The surface this nanobody covers on its target, an ABM domain-containing protein from Actinomycetes, is made of strand edges, neighboring helices and short loops. It mixes greasy side chains with charged ones and offers exposed backbone for hydrogen bonding.

Target sequence: MKVMTEVSAIVEPGQEADLLDGFRRLLAEPRPDGLERTELLRGRDGAWRVQTLWRDQVALDQMRAAPEPPAAPRLFRQVGADPVLEVFRVEASTTDET

Starting nanobody: QVQLQESGGGLVQAGGSLRLSCAASERDFSIVAMGWFRQAPGREREFLAQIDLWVDKTYYAESVKDRTTISRDNAKNTVYLEMNNLNADDTGIYFCAAGRNSRPRLKENYGYWGQGTQVTVSS

In silico complex, binder last:
């Protein structure tokens, strides 16, 4: 069963370019095992989110057990934002053949 | 399934201090927040404090922030609530809670709750 993590924050307009640059640098780094997809999303009124799809709970647990702090919350804090985290189980998707 | 167990409640004299512990039965990294609530008789549960387990950020209710500390140990399965300068209004049942959403202060974001521990402040 896949797991999605969502890290979201309000980002000041003057910090949005740095946020985007920081996310692109993260994309250039080696990918954690079991990370299937990650996206930086821009919403209304300064809202931003990083959504990451993990192969399963074990992949998420292995990422969190690593000694380095999680990258997405750190990205937002580096631009002065205050991130909120949420974790979802993926109960169904368009690619689900079961 | 994660189960939460509070300890450290009991009778405390006014002006004293309290330290509560909340032990989680297992490690679950999808739990991103743990917090403390309390309930006085005849009232709704009231938010006291939250710690965000991914970034070690803390949040406090305005009414208690000057005398309250939430913390966790390095094992990550236990959180603590310390509260100083207690008064009779602090009497109630104290609940530990855990959730998959770190948005602060909202009891609706907590899916796991302990049974509660009674704290009684005598004056």
């Amino acid at each position: 069963m896949k797991v999605m993590t969502e890290v979201s924050a309000i980002v000041e307009p003057g910090q949005e370019a740095d946020l985007l640059d920081g996310f692109r640098r993260l994309l250039a780094e080696p990918r954690p095992d079991g990370l299937e997809r990650t996206e930086l999303l821009r919403g209304r009124d300064g809202a931003w989110r990083v959504q990451t799809l993990w192969r399963d709970q074990v992949a998420l647990d292995q990422m969190r057990a690593a000694p380095e702090p999680p990258a997405a919350p750190r990205l937002f804090r580096q631009v002065g934002a205050d991130p909120v985290l949420e974790v979802f189980r993926v109960e169904a998707s368009t690619t689900d053949e079961t | 399934q994660v189960q939460l167990q509070e300890s450290g409640g009991g009778l405390v004299q006014a002006g004293g201090s309290l330290r509560l512990s909340c032990a989680a039965s297992e490690r679950d990294f999808s739990i991103v927040a743990m917090g403390w609530f309390r309930q006085a008789p005849g009232r709704e549960r009231e938010f006291l404090a939250q710690i965000d387990l991914w970034v070690d950020k803390t949040y406090y209710a305005e009414s208690v922030k000057d005398r309250t500390t939430i913390s966790r140990d390095n094992a990550k399965n236990t959180v603590y609530l310390e509260m100083n300068n207690l008064n009779a209004d602090d009497t109630g049942i104290y609940f530990c809670a855990a959730g998959r959403n770190s948005r602060p202060r909202l009891k609706e974001n907590y899916g796991y709750w302990g049974q509660g521990t009674q704290v009684t402040v005598s004056s």

Numbering runs sequentially along each chain and follows no antibody scheme. Residues belong to the nanobody unless marked as the target's. Every structure here, and every rise or fall in binding, is a computed prediction that no experiment has checked.

At the start, CDR1 rests F29 against target D61 and R64. In CDR2, W54 lies among target L60, M63, R64, P70 and L85, while K57 forms a salt bridge with target D82. CDR3 runs along the target strand from V84 to V87. Each candidate is built from, and compared with, the best design so far, called the template.

## Candidate 1

Problem: What do S30A in CDR1, V55P in CDR2 and R103T in CDR3 do together?

Solution: The calculation disfavors them. In the template, S30 touches target V87, R103 touches target V84, and V55 packs against target P73 and R77, with a backbone hydrogen bond to the latter. Proline might distort that backbone, but the candidate has no reliable pose to confirm this.

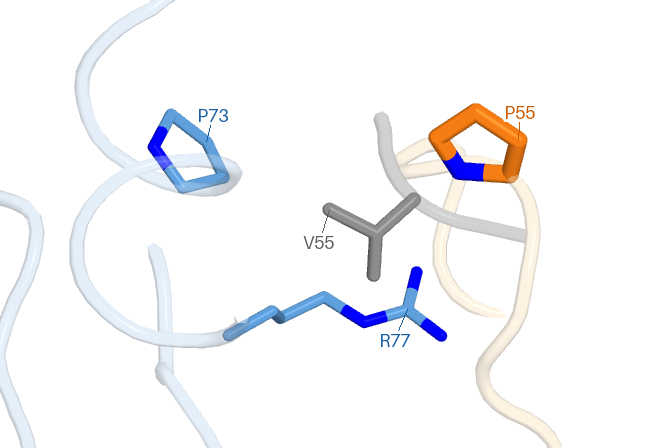
V55P, overlaid on the template's pose near target P73 and R77, with the old side chain gray, the new one orange and target residues blue. Each close-up shows one of several predicted models, with close polar atoms joined by dashes; only those that persist from model to model count as bonds in the text.

## Candidate 2

Problem: How does CDR2 respond to D52S, L53V and Y59W?

Solution: The predicted loss is large. The original residues only graze the target: D52 at P83 and L85, L53 at R64, and Y59 at D82. Such light contacts do not explain the result, and the candidate's placement is uncertain.

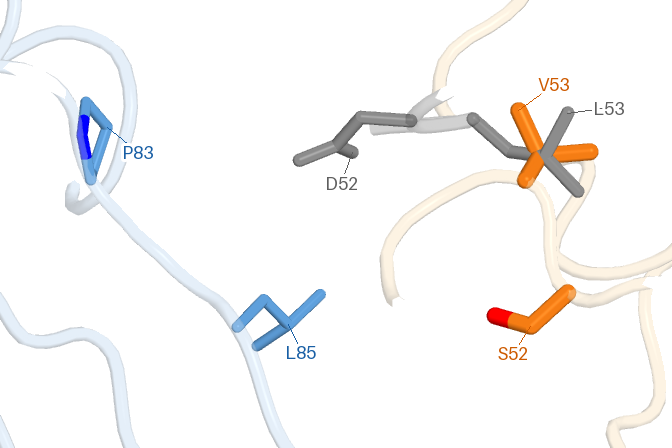
L53V and D52S, shown with target P83 and L85.

## Candidate 3

Problem: What follows from F29Y and S30G in CDR1, plus Y59R in CDR2?

Solution: They are predicted to diminish binding. Tyrosine adds a hydroxyl to the ring that meets target D61 and R64, glycine removes the side chain beside target V87, and arginine brings charge near target D82. Without a dependable pose, their effects cannot be separated.

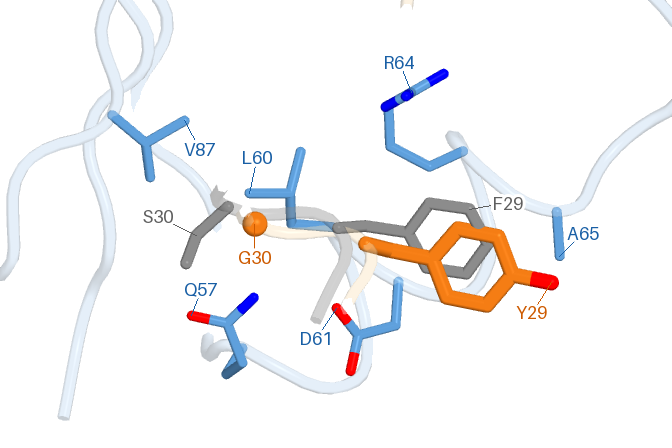
F29Y and S30G among target Q57, L60, D61, R64 and V87.

## Candidate 4

Problem: What happens when D52L in CDR2 joins S102D in CDR3?

Solution: The pair is strongly disfavored by the calculation. S102 hydrogen-bonds to the backbone of target L85 through both its own backbone and its hydroxyl. Aspartate cannot donate as a hydroxyl does, a possible cost, though D52L may contribute and no clear pose emerges.

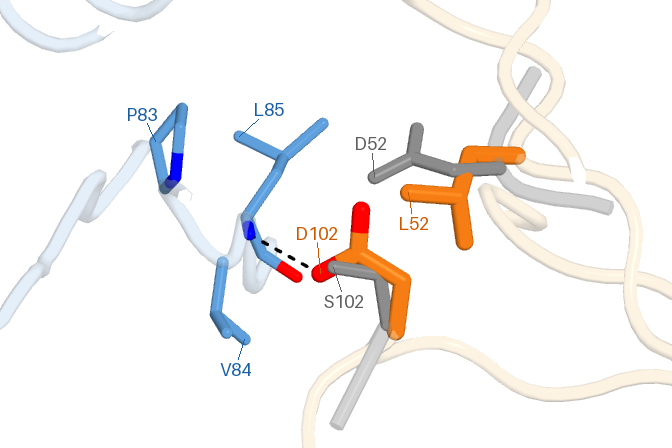
S102D and D52L beside target P83, V84 and L85.

## Candidate 5

Problem: Does I31P alone matter in CDR1?

Solution: It brings a predicted loss. I31 has no lasting contact with the target, yet the proline variant cannot be placed confidently. The effect may be indirect, through the shape of the loop.

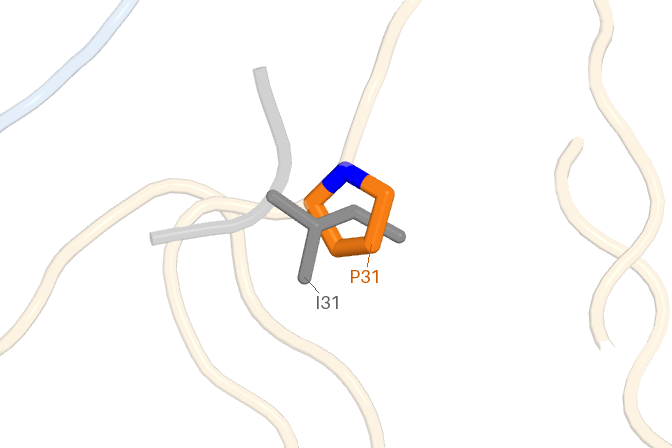
I31P, with no target residue near enough to draw.

## Candidate 6

Problem: How does CDR3 fare with R100K and S102L?

Solution: Predicted binding falls sharply. R100 packs against target V87 and pairs with its backbone. Lysine keeps the charge, while leucine removes the hydroxyl that S102 offers target L85. That hydroxyl may matter, but neither substitution is tested alone and the pose is unresolved.

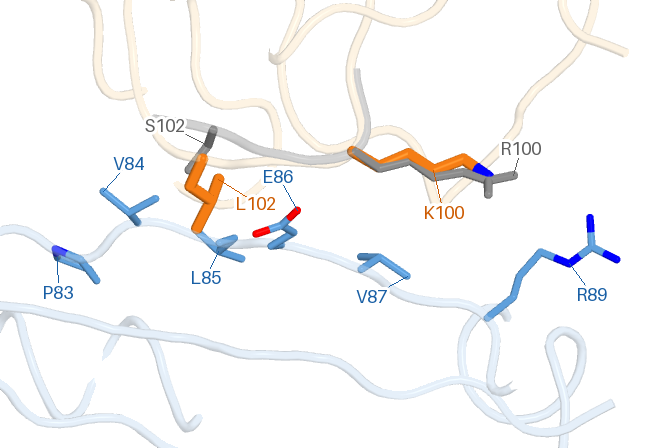
S102L and R100K, overlaid on the template's pose along target P83 to V87 and R89.

## Candidate 7

Problem: What comes of V55I in CDR2 with N101S in CDR3?

Solution: The result is a predicted gain. I55 keeps valine's packing against target P73 and R77 and the backbone bond to R77, perhaps filling the space better with its extra carbon. S101 still hydrogen-bonds to target E86, which now also forms a salt bridge with R103. The pair shares the credit, and both enter the template.

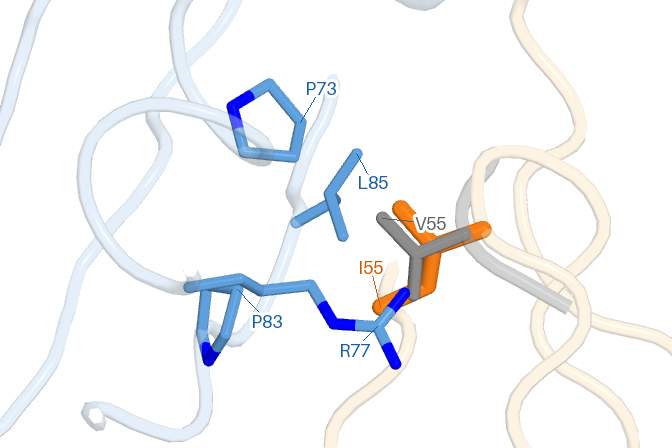
V55I near target P73, R77, P83 and L85.

## Candidate 8

Problem: What is the effect of S30N in CDR1 with L53E and W54F in CDR2?

Solution: This combination is disfavored by the calculation. N30 adds a hydrogen bond to target Q57, but E53 loses the light touch on target R64. F54 keeps target R64, P70 and L85 while giving up L60 and M63, and I55 no longer packs against target R77. The smaller ring plausibly underfills this hydrophobic patch.

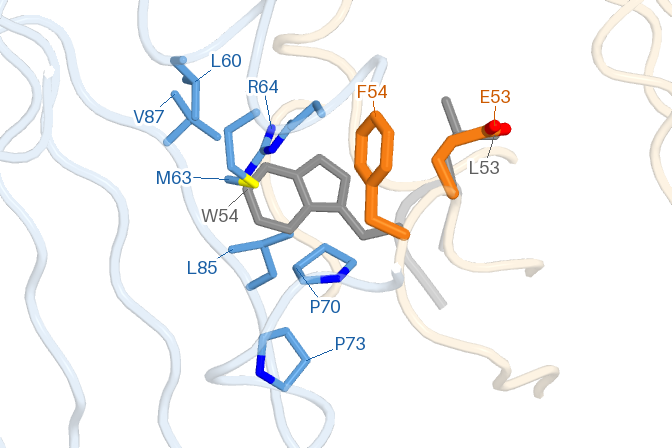
W54F and L53E with target L60, M63, R64, P70 and L85.

## Candidate 9

Problem: What do two aromatics, S30F and V32Y, do in CDR1?

Solution: They are predicted to diminish binding greatly. The small S30 and V32 sit against target V87 and L85, respectively. Rings may crowd that strand, although no trustworthy pose is available to show it.

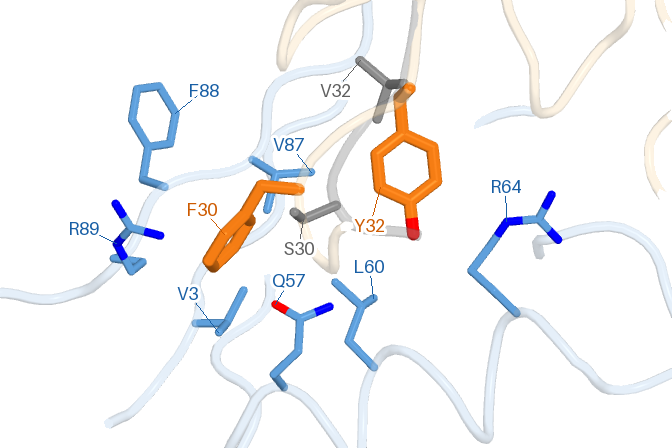
S30F and V32Y, overlaid on the template's pose near target V3, L60, R64 and V87.

## Candidate 10

Problem: How do R100Q, S101G and R103P affect CDR3?

Solution: A large predicted loss follows. Glutamine removes a positive charge near target R89, which might seem helpful. However, glycine and proline cannot reproduce the hydrogen bond and salt bridge to target E86, and both could upset the strand pairing. The candidate's position remains undetermined.

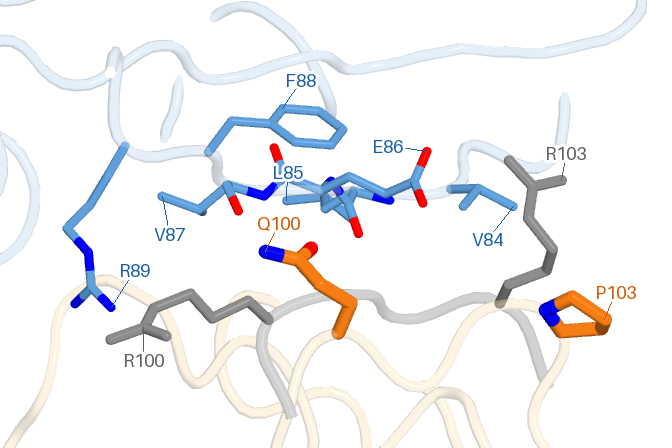
R100Q and R103P, overlaid on the template's pose along target V84 to R89.

## Candidate 11

Problem: What happens to CDR2 with I55K and Y59G?

Solution: The calculation heavily disfavors the pair. Lysine puts a positive charge where isoleucine packs against target P73 and the positive R77, and glycine removes a ring that brushes target D82. Repulsion is a reasonable guess, with no firm pose to support it.

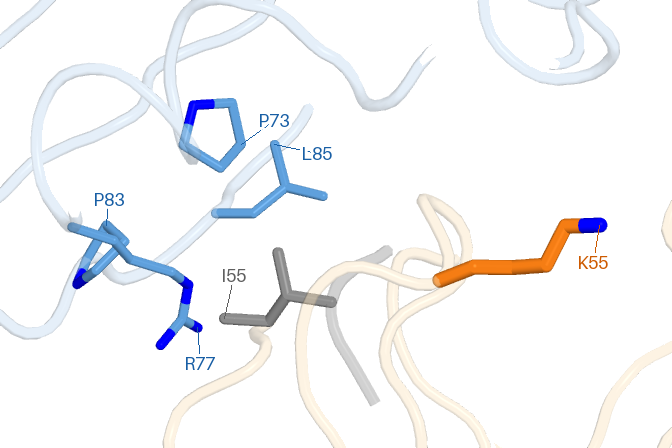
I55K beside target P73, R77, P83 and L85.

## Candidate 12

Problem: What does V32M do by itself in CDR1?

Solution: It produces a large predicted loss, and no convincing pose. Methionine is hydrophobic like the valine that contacts target L85, but longer and unbranched. Taken with the V32Y candidate, this suggests that the site needs a compact side chain.

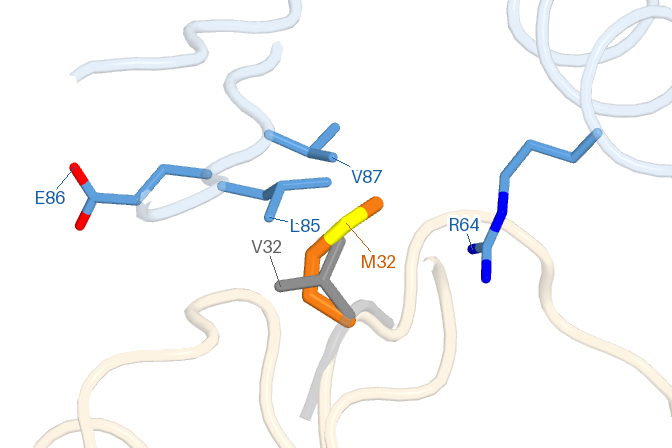
V32M near target R64, L85, E86 and V87.

## Candidate 13

Problem: What is the outcome of F29S alone in CDR1?

Solution: It is predicted to boost binding. Serine still touches target D61 and R64, adds contact with target L60, and hydrogen-bonds to D61. L53 gains a backbone bond to target R64, and D28 no longer sits close to the like-charged target D61. A small hydroxyl seems to suit this charged helix better than a ring. F29S joins the template.

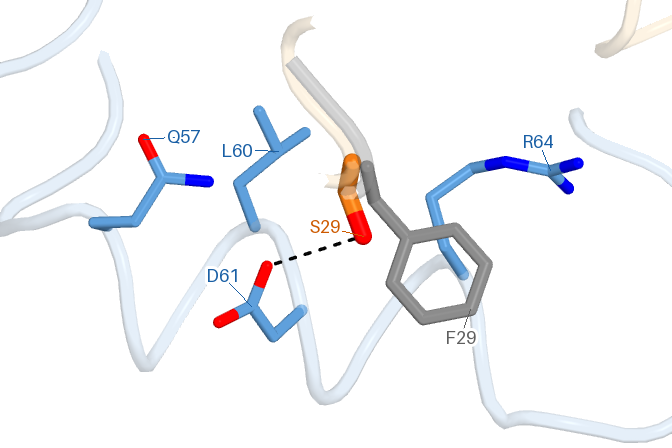
F29S against target Q57, L60, D61 and R64.

## Candidate 14

Problem: What results from I31P, D56P and R100L, one in each CDR?

Solution: The set is strongly disfavored by the calculation. The prolines only skim the target, P31 at R64 and P56 at R77, and L100 retains the backbone bond to target V87. S29 loses target L60 and D61, although S30 picks up a hydrogen bond to D61. Since I31P is also disfavored alone, a disturbed CDR1 is a plausible contributor.

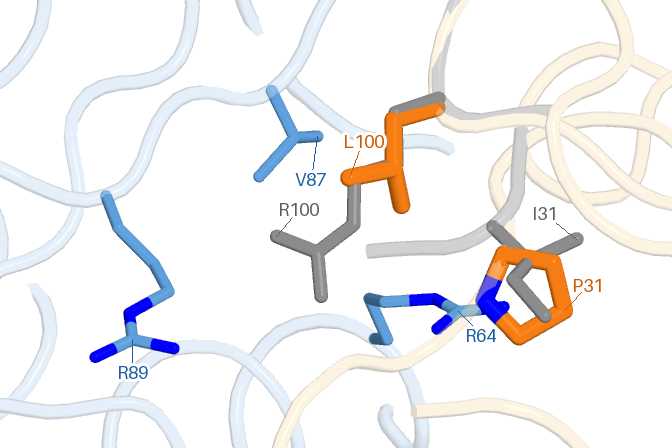
R100L and I31P with target R64, V87 and R89.

## Candidate 15

Problem: How do D28N in CDR1, D56P in CDR2 and R105G in CDR3 combine?

Solution: They are favored by the calculation. D28 only grazes target Q57, whereas the neutral N28 hydrogen-bonds to it, as S30 now does too. P56 packs against target R77, where aspartate had no steady contact, and position 105 stays clear of the target. These additions apparently outweigh losing the I55 backbone bond to target R77 and the W54 contacts with target T5 and P73. All three are carried forward, their separate contributions unknown.

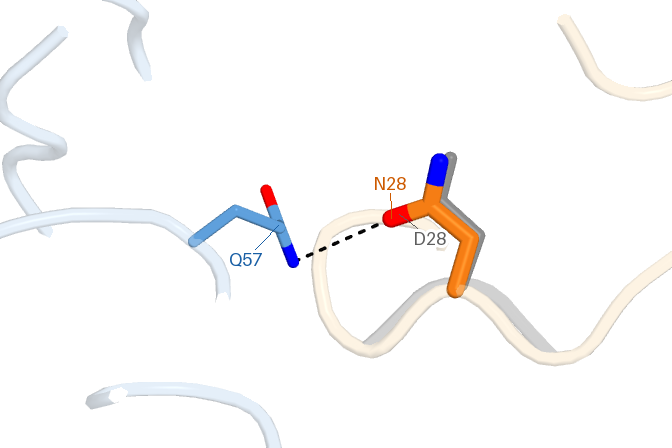
D28N beside target Q57.

## Candidate 16

Problem: What do I55Y, P56T and Y59L do to CDR2?

Solution: Together they give a large predicted loss. Y55 keeps target P73 and R77, reaches target P83 and L85, and hydrogen-bonds to the P83 backbone. T56 lets go of target R77, and L59 of target D82. With CDR3 also regaining polar bonds to target E86, the contacts hardly explain so steep a drop.

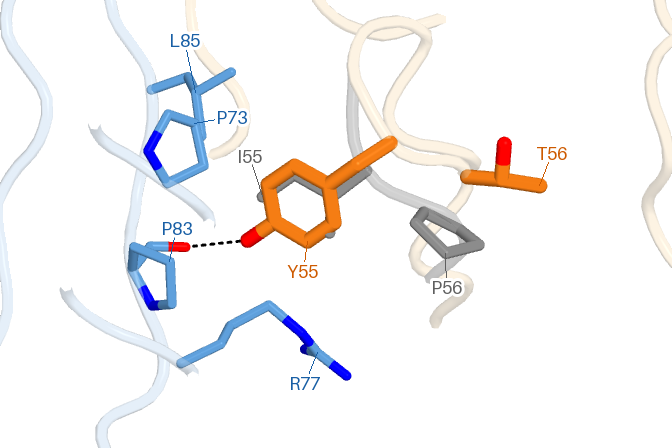
I55Y and P56T near target P73, R77, P83 and L85.

## Candidate 17

Problem: How do N28L in CDR1 and R103I in CDR3 fare?

Solution: They are predicted to diminish binding severely. Leucine cannot make the side-chain hydrogen bond to target Q57. Isoleucine might seem suited to target V84, but it gives up arginine's reach and charge near target E86. The pose is too uncertain to tell which matters.

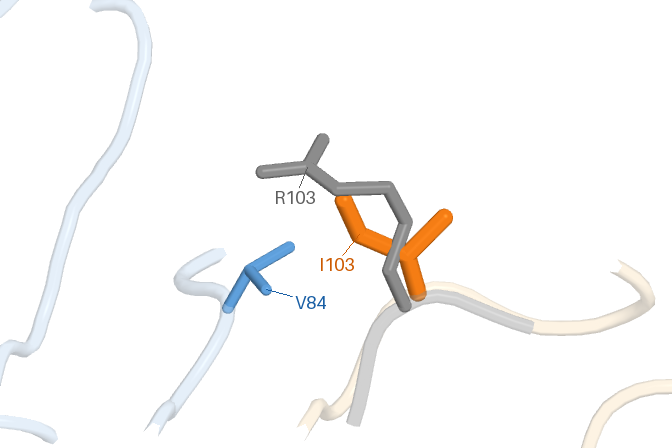
R103I, overlaid on the template's pose next to target V84.

## Candidate 18

Problem: What follows from P56Q and K57D in CDR2, with R103V in CDR3?

Solution: The calculation disfavors them by a wide margin. K57D turns the salt-bridge partner of target D82 into a like charge, and the other substitutions replace residues lying against target R77 and V84. Charge reversal is a natural suspect, though it is not isolated and no reliable pose results.

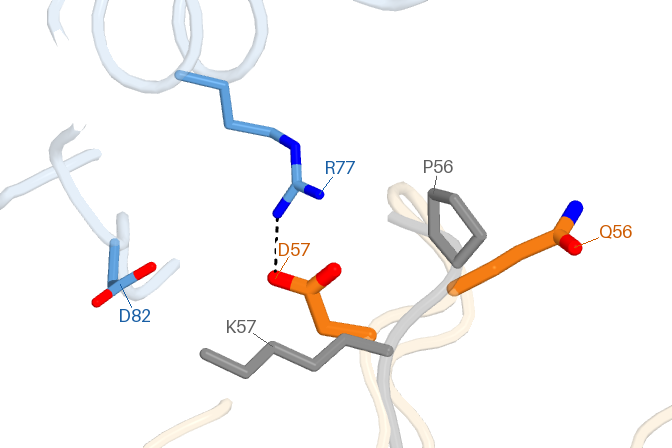
K57D and P56Q with target R77 and D82.

## Candidate 19

Problem: What does S30R alone do in CDR1?

Solution: It gives a large predicted loss. Arginine keeps the hydrogen bond to target Q57 and the contact with target V87, and S29 and I31 gain backbone bonds to target R64. But it also presses against the positive target R89. Repulsion or crowding may outweigh the added contacts.

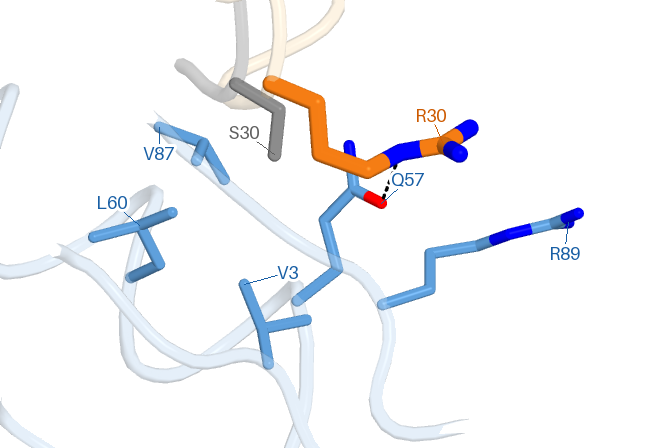
R30 from the S30R substitution among target V3, Q57, L60, V87 and R89.

## What the target wants

The best design is candidate 15, carrying D28N, F29S, V55I, D56P, N101S and R105G. It shows a large predicted gain over the start, and its modelled interface is moderately confident.

Final nanobody: QVQLQESGGGLVQAGGSLRLSCAASERNSSIVAMGWFRQAPGREREFLAQIDLWIPKTYYAESVKDRTTISRDNAKNTVYLEMNNLNADDTGIYFCAAGRSSRPGLKENYGYWGQGTQVTVSS

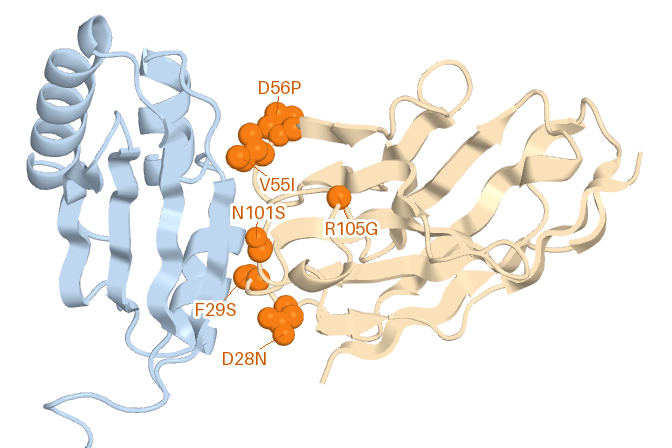
The final complex, with the target pale blue, the nanobody pale orange and the side chains that differ from the start as orange spheres.

In CDR1, the predictions favor modest-sized, neutral polar side chains: N28 and S30 toward target Q57, and S29 toward target D61. They also favor the compact V32 against target L85. The evidence is clearest where substitutions stand alone, supporting F29S and arguing against S30R, I31P and V32M.

In CDR2, the favored arrangement is the broad W54 ring on the patch around target L60, M63, P70 and L85, nonpolar I55 and P56 against target R77, and positive K57 opposite target D82. In CDR3, it is backbone pairing from R100 and S102 to target V87 and L85, with the S102 hydroxyl retained, a small S101 beside target E86 and R103 over target V84. These preferences are less certain because they come from combined substitutions.

Overall, the predictions favor avoiding extra bulk at positions 30 and 32, proline at 31, and like charges facing target R77, D82 or R89. They reward a close chemical fit more consistently than added contact.